# A helical minibinder against a Dabb family protein

The starting design, a 66-residue minibinder, laid two helices against a mostly helical face of its target, a Dabb family protein from the PVC group.

Target: MIIHTVMFSLKHPAGSAEEKSFMLTAKALAMLPMVQGLQVLRQVSEKCEYDFALSMQFADQSAYDAYHVHPGHVTFVEKAWKSQVEKFQEADFALYQ

Starting design: DPNEKKQERIQLKRELEQLLKQLISQLKENESGNGKEEEEEAIKDAIEVLEELLKWFEEAIEEPEQ

Folding the sequences together gives this model.
Amino acid sequence: MIIHTVMFSLKHPAGSAEEKSFMLTAKALAMLPMVQGLQVLRQVSEKCEYDFALSMQFADQSAYDAYHVHPGHVTFVEKAWKSQVEKFQEADFALYQ
Amino acid sequence: DPNEKKQERIQLKRELEQLLKQLISQLKENESGNGKEEEEEAIKDAIEVLEELLKWFEEAIEEPEQ
Repeated sequence: MIIHTVMFSLKHPAGSAEEKSFMLTAKALAMLPMVQGLQVLRQVSEKCEYDFALSMQFADQSAYDAYHVHPGHVTFVEKAWKSQVEKFQEADFALYQ
Repeated sequence: DPNEKKQERIQLKRELEQLLKQLISQLKENESGNGKEEEEEAIKDAIEVLEELLKWFEEAIEEPEQ
């Protein structure tokens, strides 16, 4: 199991229609066949600069690799993420063995 | 519960379709008026993302999780 997380902020004003549309679009990533447990999250810590996060899980490395080349993911990155995300930090995990 | 997850997916699909209709309407208004090129490109990009992602809702709805 791989846990994929990305903390991020948007170029849009807080509470804007554009922010709400981006988050609704991000929720659609849950429909990709390898994506499990998708959560679209709001930051609640004053210690962290990122306003939001995406969290999702993949059954194994093969599912994770397939996600990266999947047309739904590729289009989301190229047409939504790159233009609307101001900054981000990715962190990916496996169970500590 | 598979039926609950199926209904959640149907509801999300409806919300995305509503957003898609809104964006298409905005694009038509922008093209017939003096809309900015940057705004038009952003609307087209948003439509493209939604159309691509909506393709996968049909498959997810037809094959519920076990």

The binder's first helix lay along target Ser21, Leu24, Lys27, Ala28 and Met31. Its second covered target Thr25, Thr75 and Phe76 and formed salt bridges with target Lys79. All structures and outcomes here were computational predictions, not measurements. Each mutant was built on the working design, the best binder up to that point, and compared with it.

## Leu19→Ile, Asp45→Gly, Glu52→Thr, Ala60→Lys

Leu19 had touched target Ser21 and Leu24, Asp45 target Lys79, and Glu52 target Pro71 and Thr75. Ala60 grazed target Met31. With these edits, predicted binding fell far below the starting design's. Ile19 kept only Leu24, Gly45 lost the salt bridge, Thr52 kept both partners, and Lys60 made no lasting contact. Other first-helix contacts also disappeared, perhaps compounding the loss.

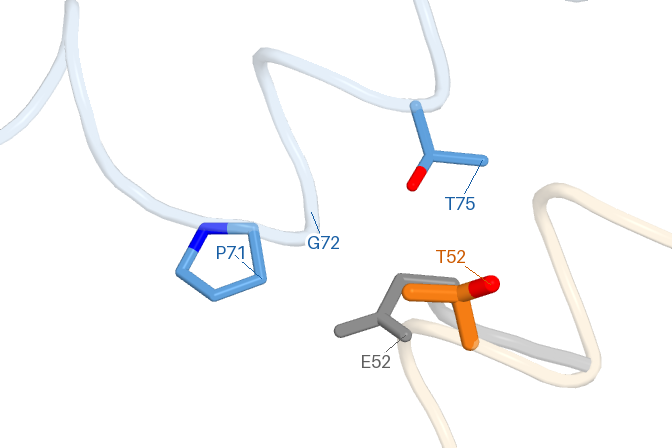
Glu52→Thr beside target Pro71, Gly72 and Thr75, with the old side chain gray, the new orange and target residues blue. Each close-up shows one of several predicted models, with close polar atoms joined by dashes; a bond that most other predictions lack is treated as absent in the text.

## Leu16→Ala, Glu48→Arg

Leu16 had rested on target Leu24 and Ala28, while Glu48 paired with target Lys79. The computed verdict was a large loss in affinity. No reliable pose emerged, though arginine would plausibly repel the lysine that glutamate had attracted.

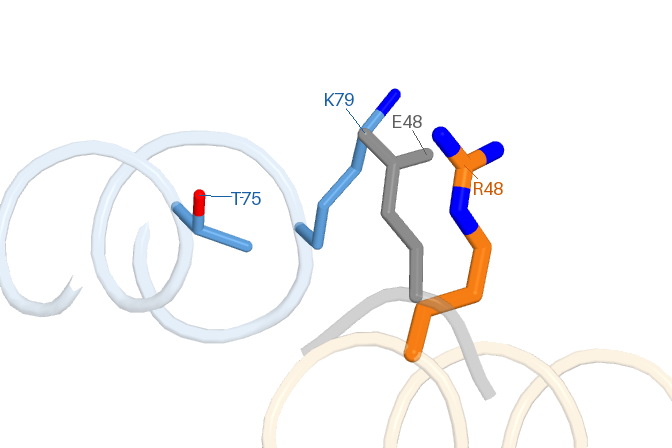
Glu48→Arg beside target Thr75 and Lys79.

## Leu12→Ile, Leu16→Phe

Leu12 had leaned on target Lys27, and Leu16 on target Leu24 and Ala28. Swapping both gave a much weaker predicted binder. It could not be placed confidently, so contacts offered no explanation.

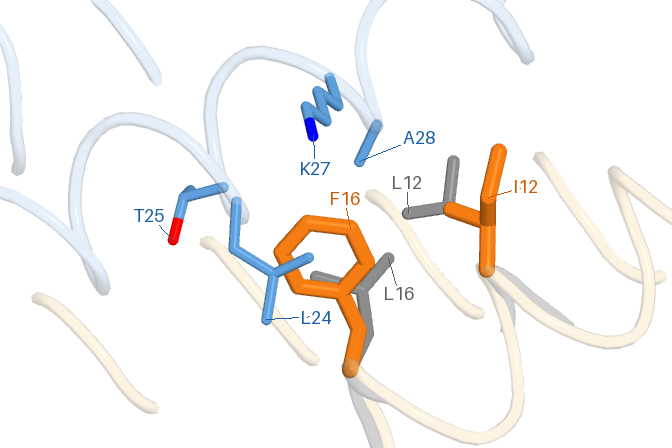
Leu16→Phe and Leu12→Ile overlaid on the earlier pose, with target Leu24, Thr25, Lys27 and Ala28.

## Leu16→Thr, Glu39→Gln, Ala46→Asp, Glu63→Lys

Of these residues, only Leu16 had steady contacts, with target Leu24 and Ala28. The mutant was predicted to outbind the start, and all four edits entered the working design. Thr16 met target Met31, Gln39 hydrogen-bonded to target Glu18, and Asp46 to target Ser21 and Gln84, while Lys63 stayed free. The new polar bonds may have outweighed losses that included binder Asp45's salt bridge, but no edit was tested alone.

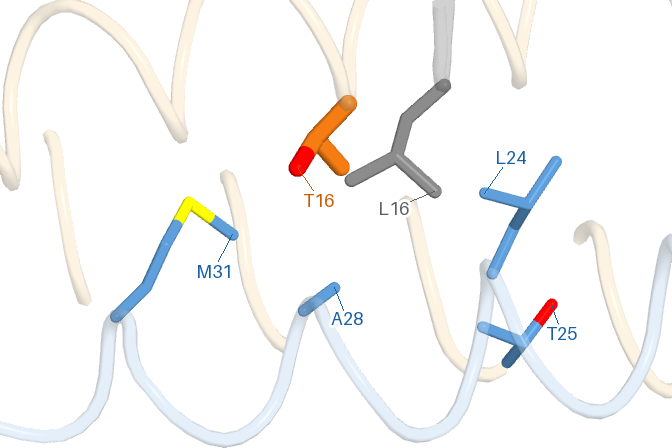
Leu16→Thr beside target Leu24, Thr25, Ala28 and Met31.

## Val49→Asn, Trp56→Met

Val49 had nestled among target Thr25, Thr75 and Phe76, and Trp56 against target His70 and Pro71. Modelled affinity dropped sharply. The binder sat differently, with Asn49 disengaged and Met56 on target Met31, suggesting that one or both original hydrophobic side chains had anchored the pose.

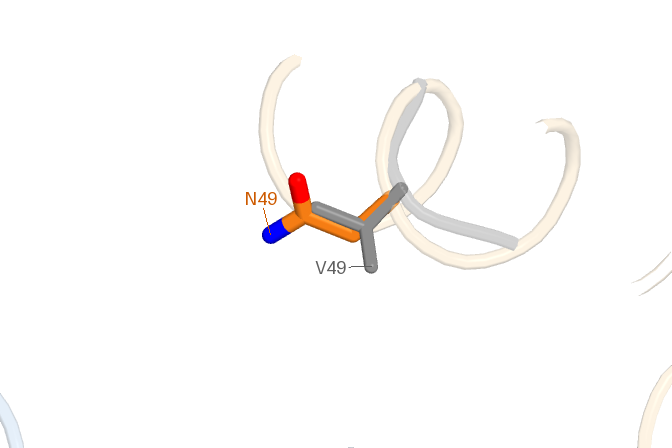
Val49→Asn, with the old binder overlaid on the new pose and no target residue near enough to draw.

## Leu12→Ile, Glu31→Lys, Gln39→Met, Glu52→Leu

Leu12 had spanned target Lys27, Ala28, Ala30 and Met31. Gln39 bonded to target Glu18, Glu52 touched target Pro71 and Thr75, and binder Glu31 was free. The binder ended up weaker in the prediction. Ile12 lost Lys27 and Ala28, and Met39 touched Glu18 without a hydrogen bond; either change could have mattered. Leu52 kept both partners and Lys31 stayed free.

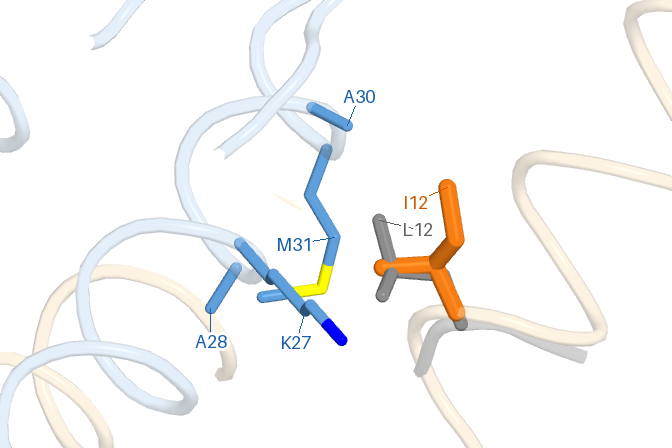
Leu12→Ile beside target Lys27, Ala28, Ala30 and Met31.

## Leu12→Phe, Glu15→Ala, Asp46→Leu, Glu48→Ser

Leu12 had covered the target's Lys27–Met31 patch, which Glu15 grazed. Asp46 bonded to target Ser21 and Gln84, and Glu48 to target Lys79. With these edits, the binder was expected to underperform the working design. Phe12 reached only target Ala30, Ala15 nothing, and Ser48 lost the salt bridge. Leu46 lay against target Ser21, Phe22 and Thr25, apparently too little compensation.

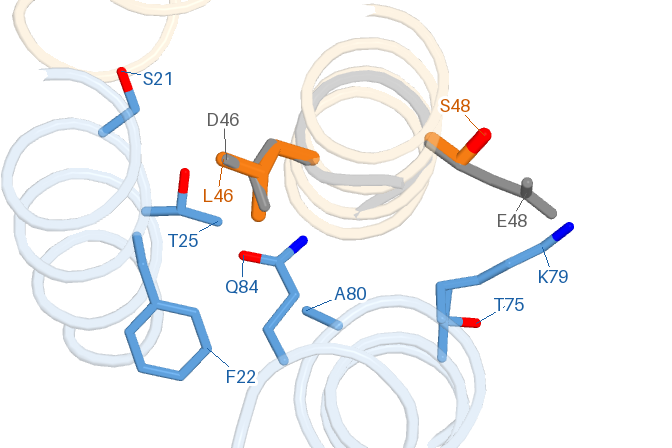
Asp46→Leu and Glu48→Ser beside target Ser21, Phe22, Thr25, Lys79 and Gln84.

## Leu19→Gln, Asp45→Gly

Leu19 had touched target Leu24, while Asp45 touched target Lys79 and hydrogen-bonded to target Ser83. The prediction was a gain in affinity, and both edits were carried forward. Gln19 kept Leu24 and added a hydrogen bond to target Ser21, whereas Gly45 only brushed Lys79. Glutamine's polar tip plausibly suited the serine hydroxyl, although its effect was not isolated.

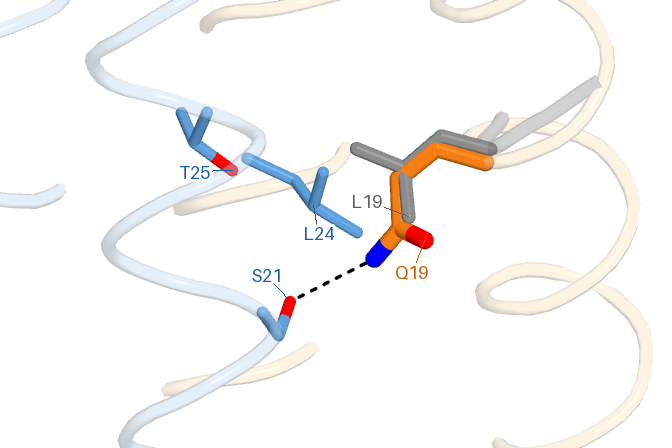
Leu19→Gln beside target Ser21, Leu24 and Thr25.

## Glu15→Val, Ser25→Gln, Gln39→Met, Glu52→Lys

Glu15 now had a salt bridge to target Lys27. Gln39 bonded to target Glu18, Glu52 touched target Pro71 and Thr75, and binder Ser25 was free. These swaps left a far weaker predicted binder with no dependable pose. Removing polar partners for Lys27 and Glu18 may have contributed.

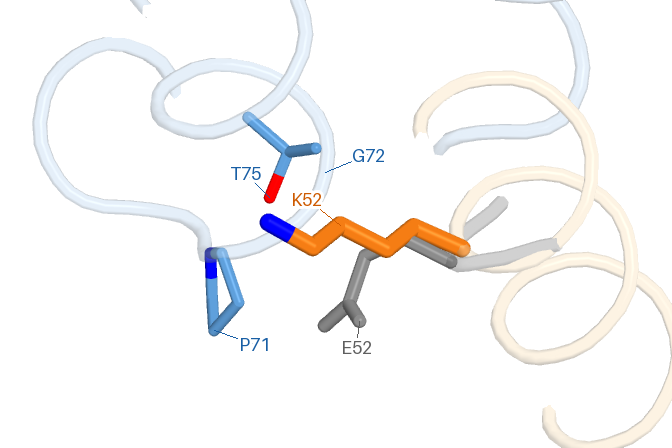
Glu52→Lys overlaid on the earlier pose, with target Pro71, Gly72 and Thr75.

## Gln19→Trp, Ala42→Ser, Asp46→Thr, Glu48→Met

Gln19 and Asp46 had shared target Ser21, Ala42 and Asp46 met target Gln84, and Glu48 paired with target Lys79. The mutant was predicted to trail the working design badly. Its placement was uncertain, possibly because so much of that polar network changed at once.

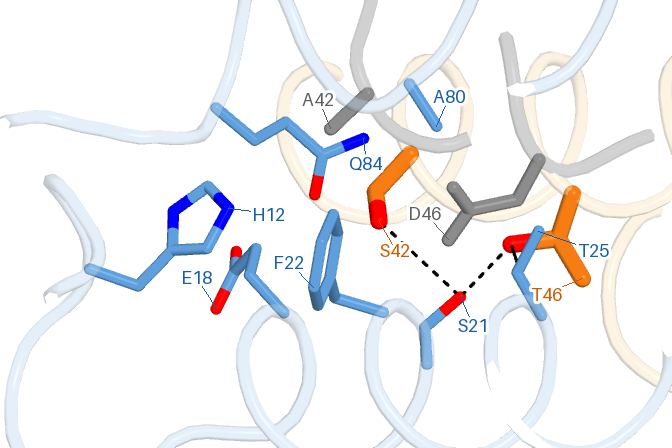
Asp46→Thr and Ala42→Ser beside target Glu18, Ser21, Thr25 and Gln84.

## Arg9→Pro, Glu15→Ser, Glu48→Thr, Glu52→Pro

Arg9 had grazed target Met31, Glu15 and Glu48 paired with target Lys27 and Lys79, and Glu52 touched target Pro71 and Thr75. Computed affinity fell steeply, and no trustworthy pose resulted. Proline lacks the backbone hydrogen that helices rely on, so it may have distorted both, while the two lysines lost their acidic partners.

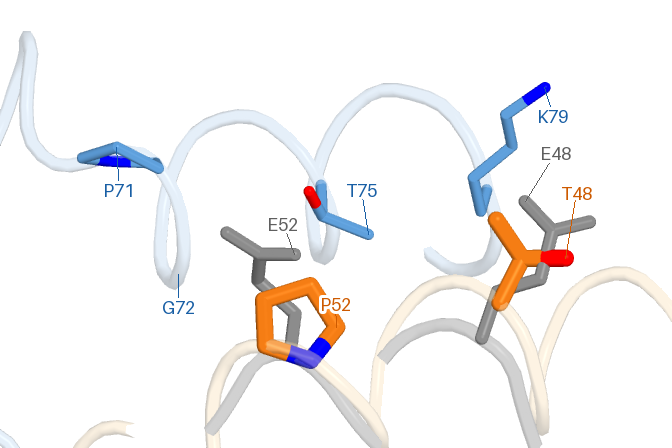
Glu52→Pro and Glu48→Thr overlaid on the earlier pose, with target Pro71, Gly72, Thr75 and Lys79.

## Leu12→Trp, Thr16→Phe, Leu53→Ile, Trp56→Met

Leu12 and Thr16 had shared the target's Lys27–Met31 patch. Leu53 sat among target Ala28, Leu29, Leu32 and Gly72, and Trp56 against target His70 and Pro71. The modelled binder came out weaker. Phe16 gained target Lys27 and Ala28, but Trp12 kept only target Ala30 and Met56 only His70. Ile53 traded Leu32 and Gly72 for Met31. The reshaped surface probably fitted less well, as binder Asp46 also lost its bond to target Ser21.

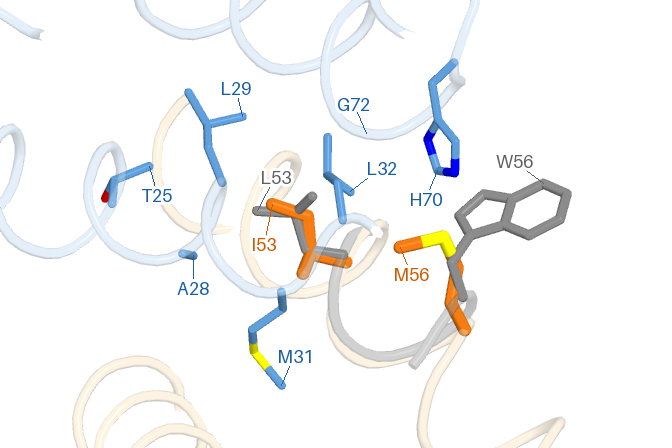
Leu53→Ile and Trp56→Met beside target Ala28, Leu29, Met31, Leu32, His70 and Gly72.

## Gln19→Ile, Gln26→Ile

Gln19 had bonded to target Ser21 and touched target Leu24, while Gln26 had no steady partner. With both isoleucines, predicted binding fell short of the working design's. Ile26 stayed free, and Ile19 kept Leu24 but lost the hydrogen bond, supporting a role for that bond. Binder Glu15's salt bridge also disappeared.

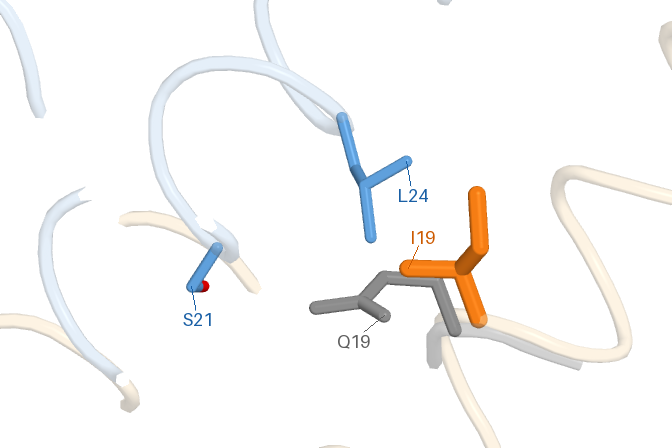
Gln19→Ile beside target Ser21 and Leu24.

## Leu12→Ile, Thr16→Leu, Lys28→Arg, Leu54→Ile

Leu12, Thr16 and Leu54 had all touched target Met31, with Leu12 also reaching target Lys27, Ala28 and Ala30. Binder Lys28 was free. The prediction showed a large affinity loss. Leu16 added target Ala28, but Ile12 kept only Met31, and neither Ile54 nor Arg28 held a contact. Isoleucine branches nearer the backbone than leucine, which may have limited its reach.

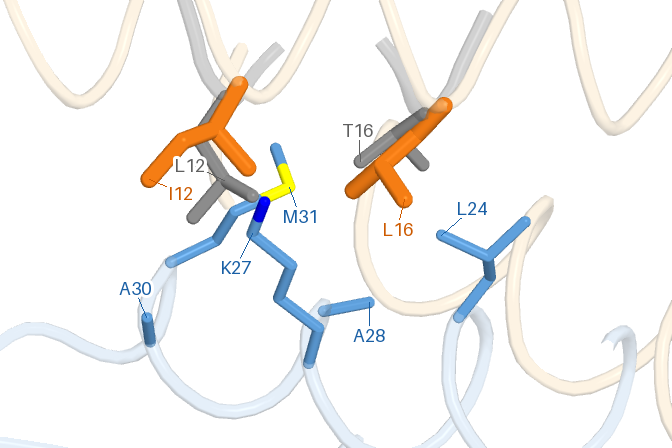
Leu12→Ile and Thr16→Leu beside target Leu24, Lys27, Ala28, Ala30 and Met31.

## Gln39→His, Val49→Asn

Gln39 had bonded to target Glu18, and Val49 sat among target Thr25, Thr75 and Phe76. The pair of swaps produced a much weaker modelled binder. His39 preserved the Glu18 contacts. Asn49 lost Thr75 but hydrogen-bonded to Phe76's backbone. Both mutants carrying Asn49 fared very poorly, suggesting that this site preferred a nonpolar side chain.

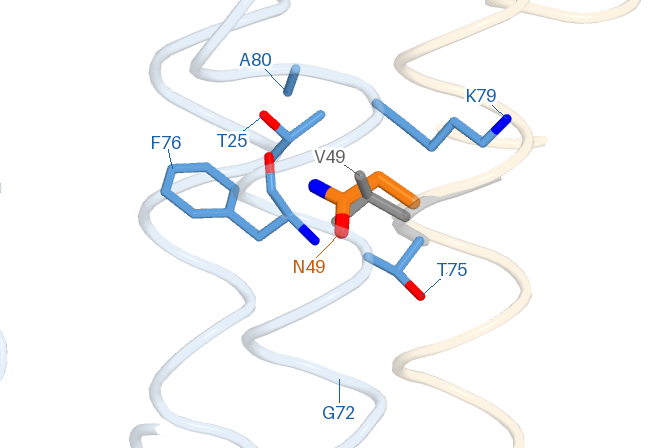
Val49→Asn beside target Thr25, Thr75, Phe76 and Lys79.

## Leu12→Tyr, Ala42→Gly, Glu48→Val, Leu50→Val

Leu12 had covered the target's Lys27–Met31 patch, while Ala42, Glu48 and Leu50 met target Gln84, Lys79 and Thr25, respectively. So edited, the binder was predicted to lag far behind the working design. Tyr12 kept only target Ala30, Gly42 and Val50 scarcely reached their partners, and Val48 touched Lys79 without a salt bridge. Binder Glu15 and Gln19 also lost polar bonds, so the damage was probably cumulative.

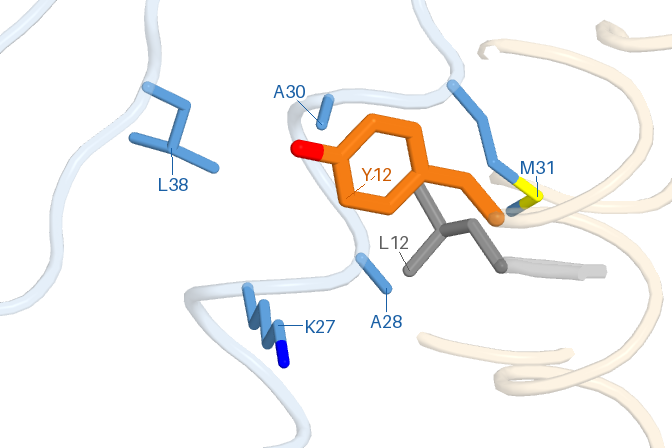
Leu12→Tyr beside target Lys27, Ala28, Ala30 and Met31.

## The final design

The best design was the Leu19→Gln, Asp45→Gly mutant, which also carried Leu16→Thr, Glu39→Gln, Ala46→Asp and Glu63→Lys. It had a confidently modelled interface and was predicted to bind far better than the start.

Final design: DPNEKKQERIQLKRETEQQLKQLISQLKENESGNGKEEQEEAIKGDIEVLEELLKWFEEAIEKPEQ

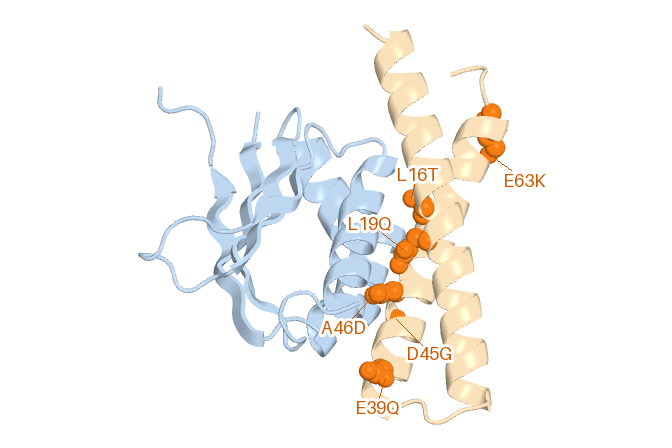
The final complex, with the target pale blue, the binder pale orange and side chains differing from the start as orange spheres.

## What the target wants from a binder

Because edits always came in groups, preferences at single positions remained inferences. The predictions favored a closely fitted nonpolar center: binder Val49 against target Thr25, Thr75 and Phe76, Leu12 and Leu53 around target Ala28, and Trp56 against target His70 and Pro71. Binder Thr16, Leu54 and Phe57 gathered around target Met31.

Around that center, they favored matched polar partners: binder Gln19 and Asp46 for target Ser21, Asp46 again for target Gln84, a hydrogen-bond donor at 39 for target Glu18, and glutamates at 15 and 48 for target Lys27 and Lys79.

They disfavored binders with isoleucine or aromatics at 12, asparagine at 49, prolines within the helices, or nonpolar replacements for those polar partners.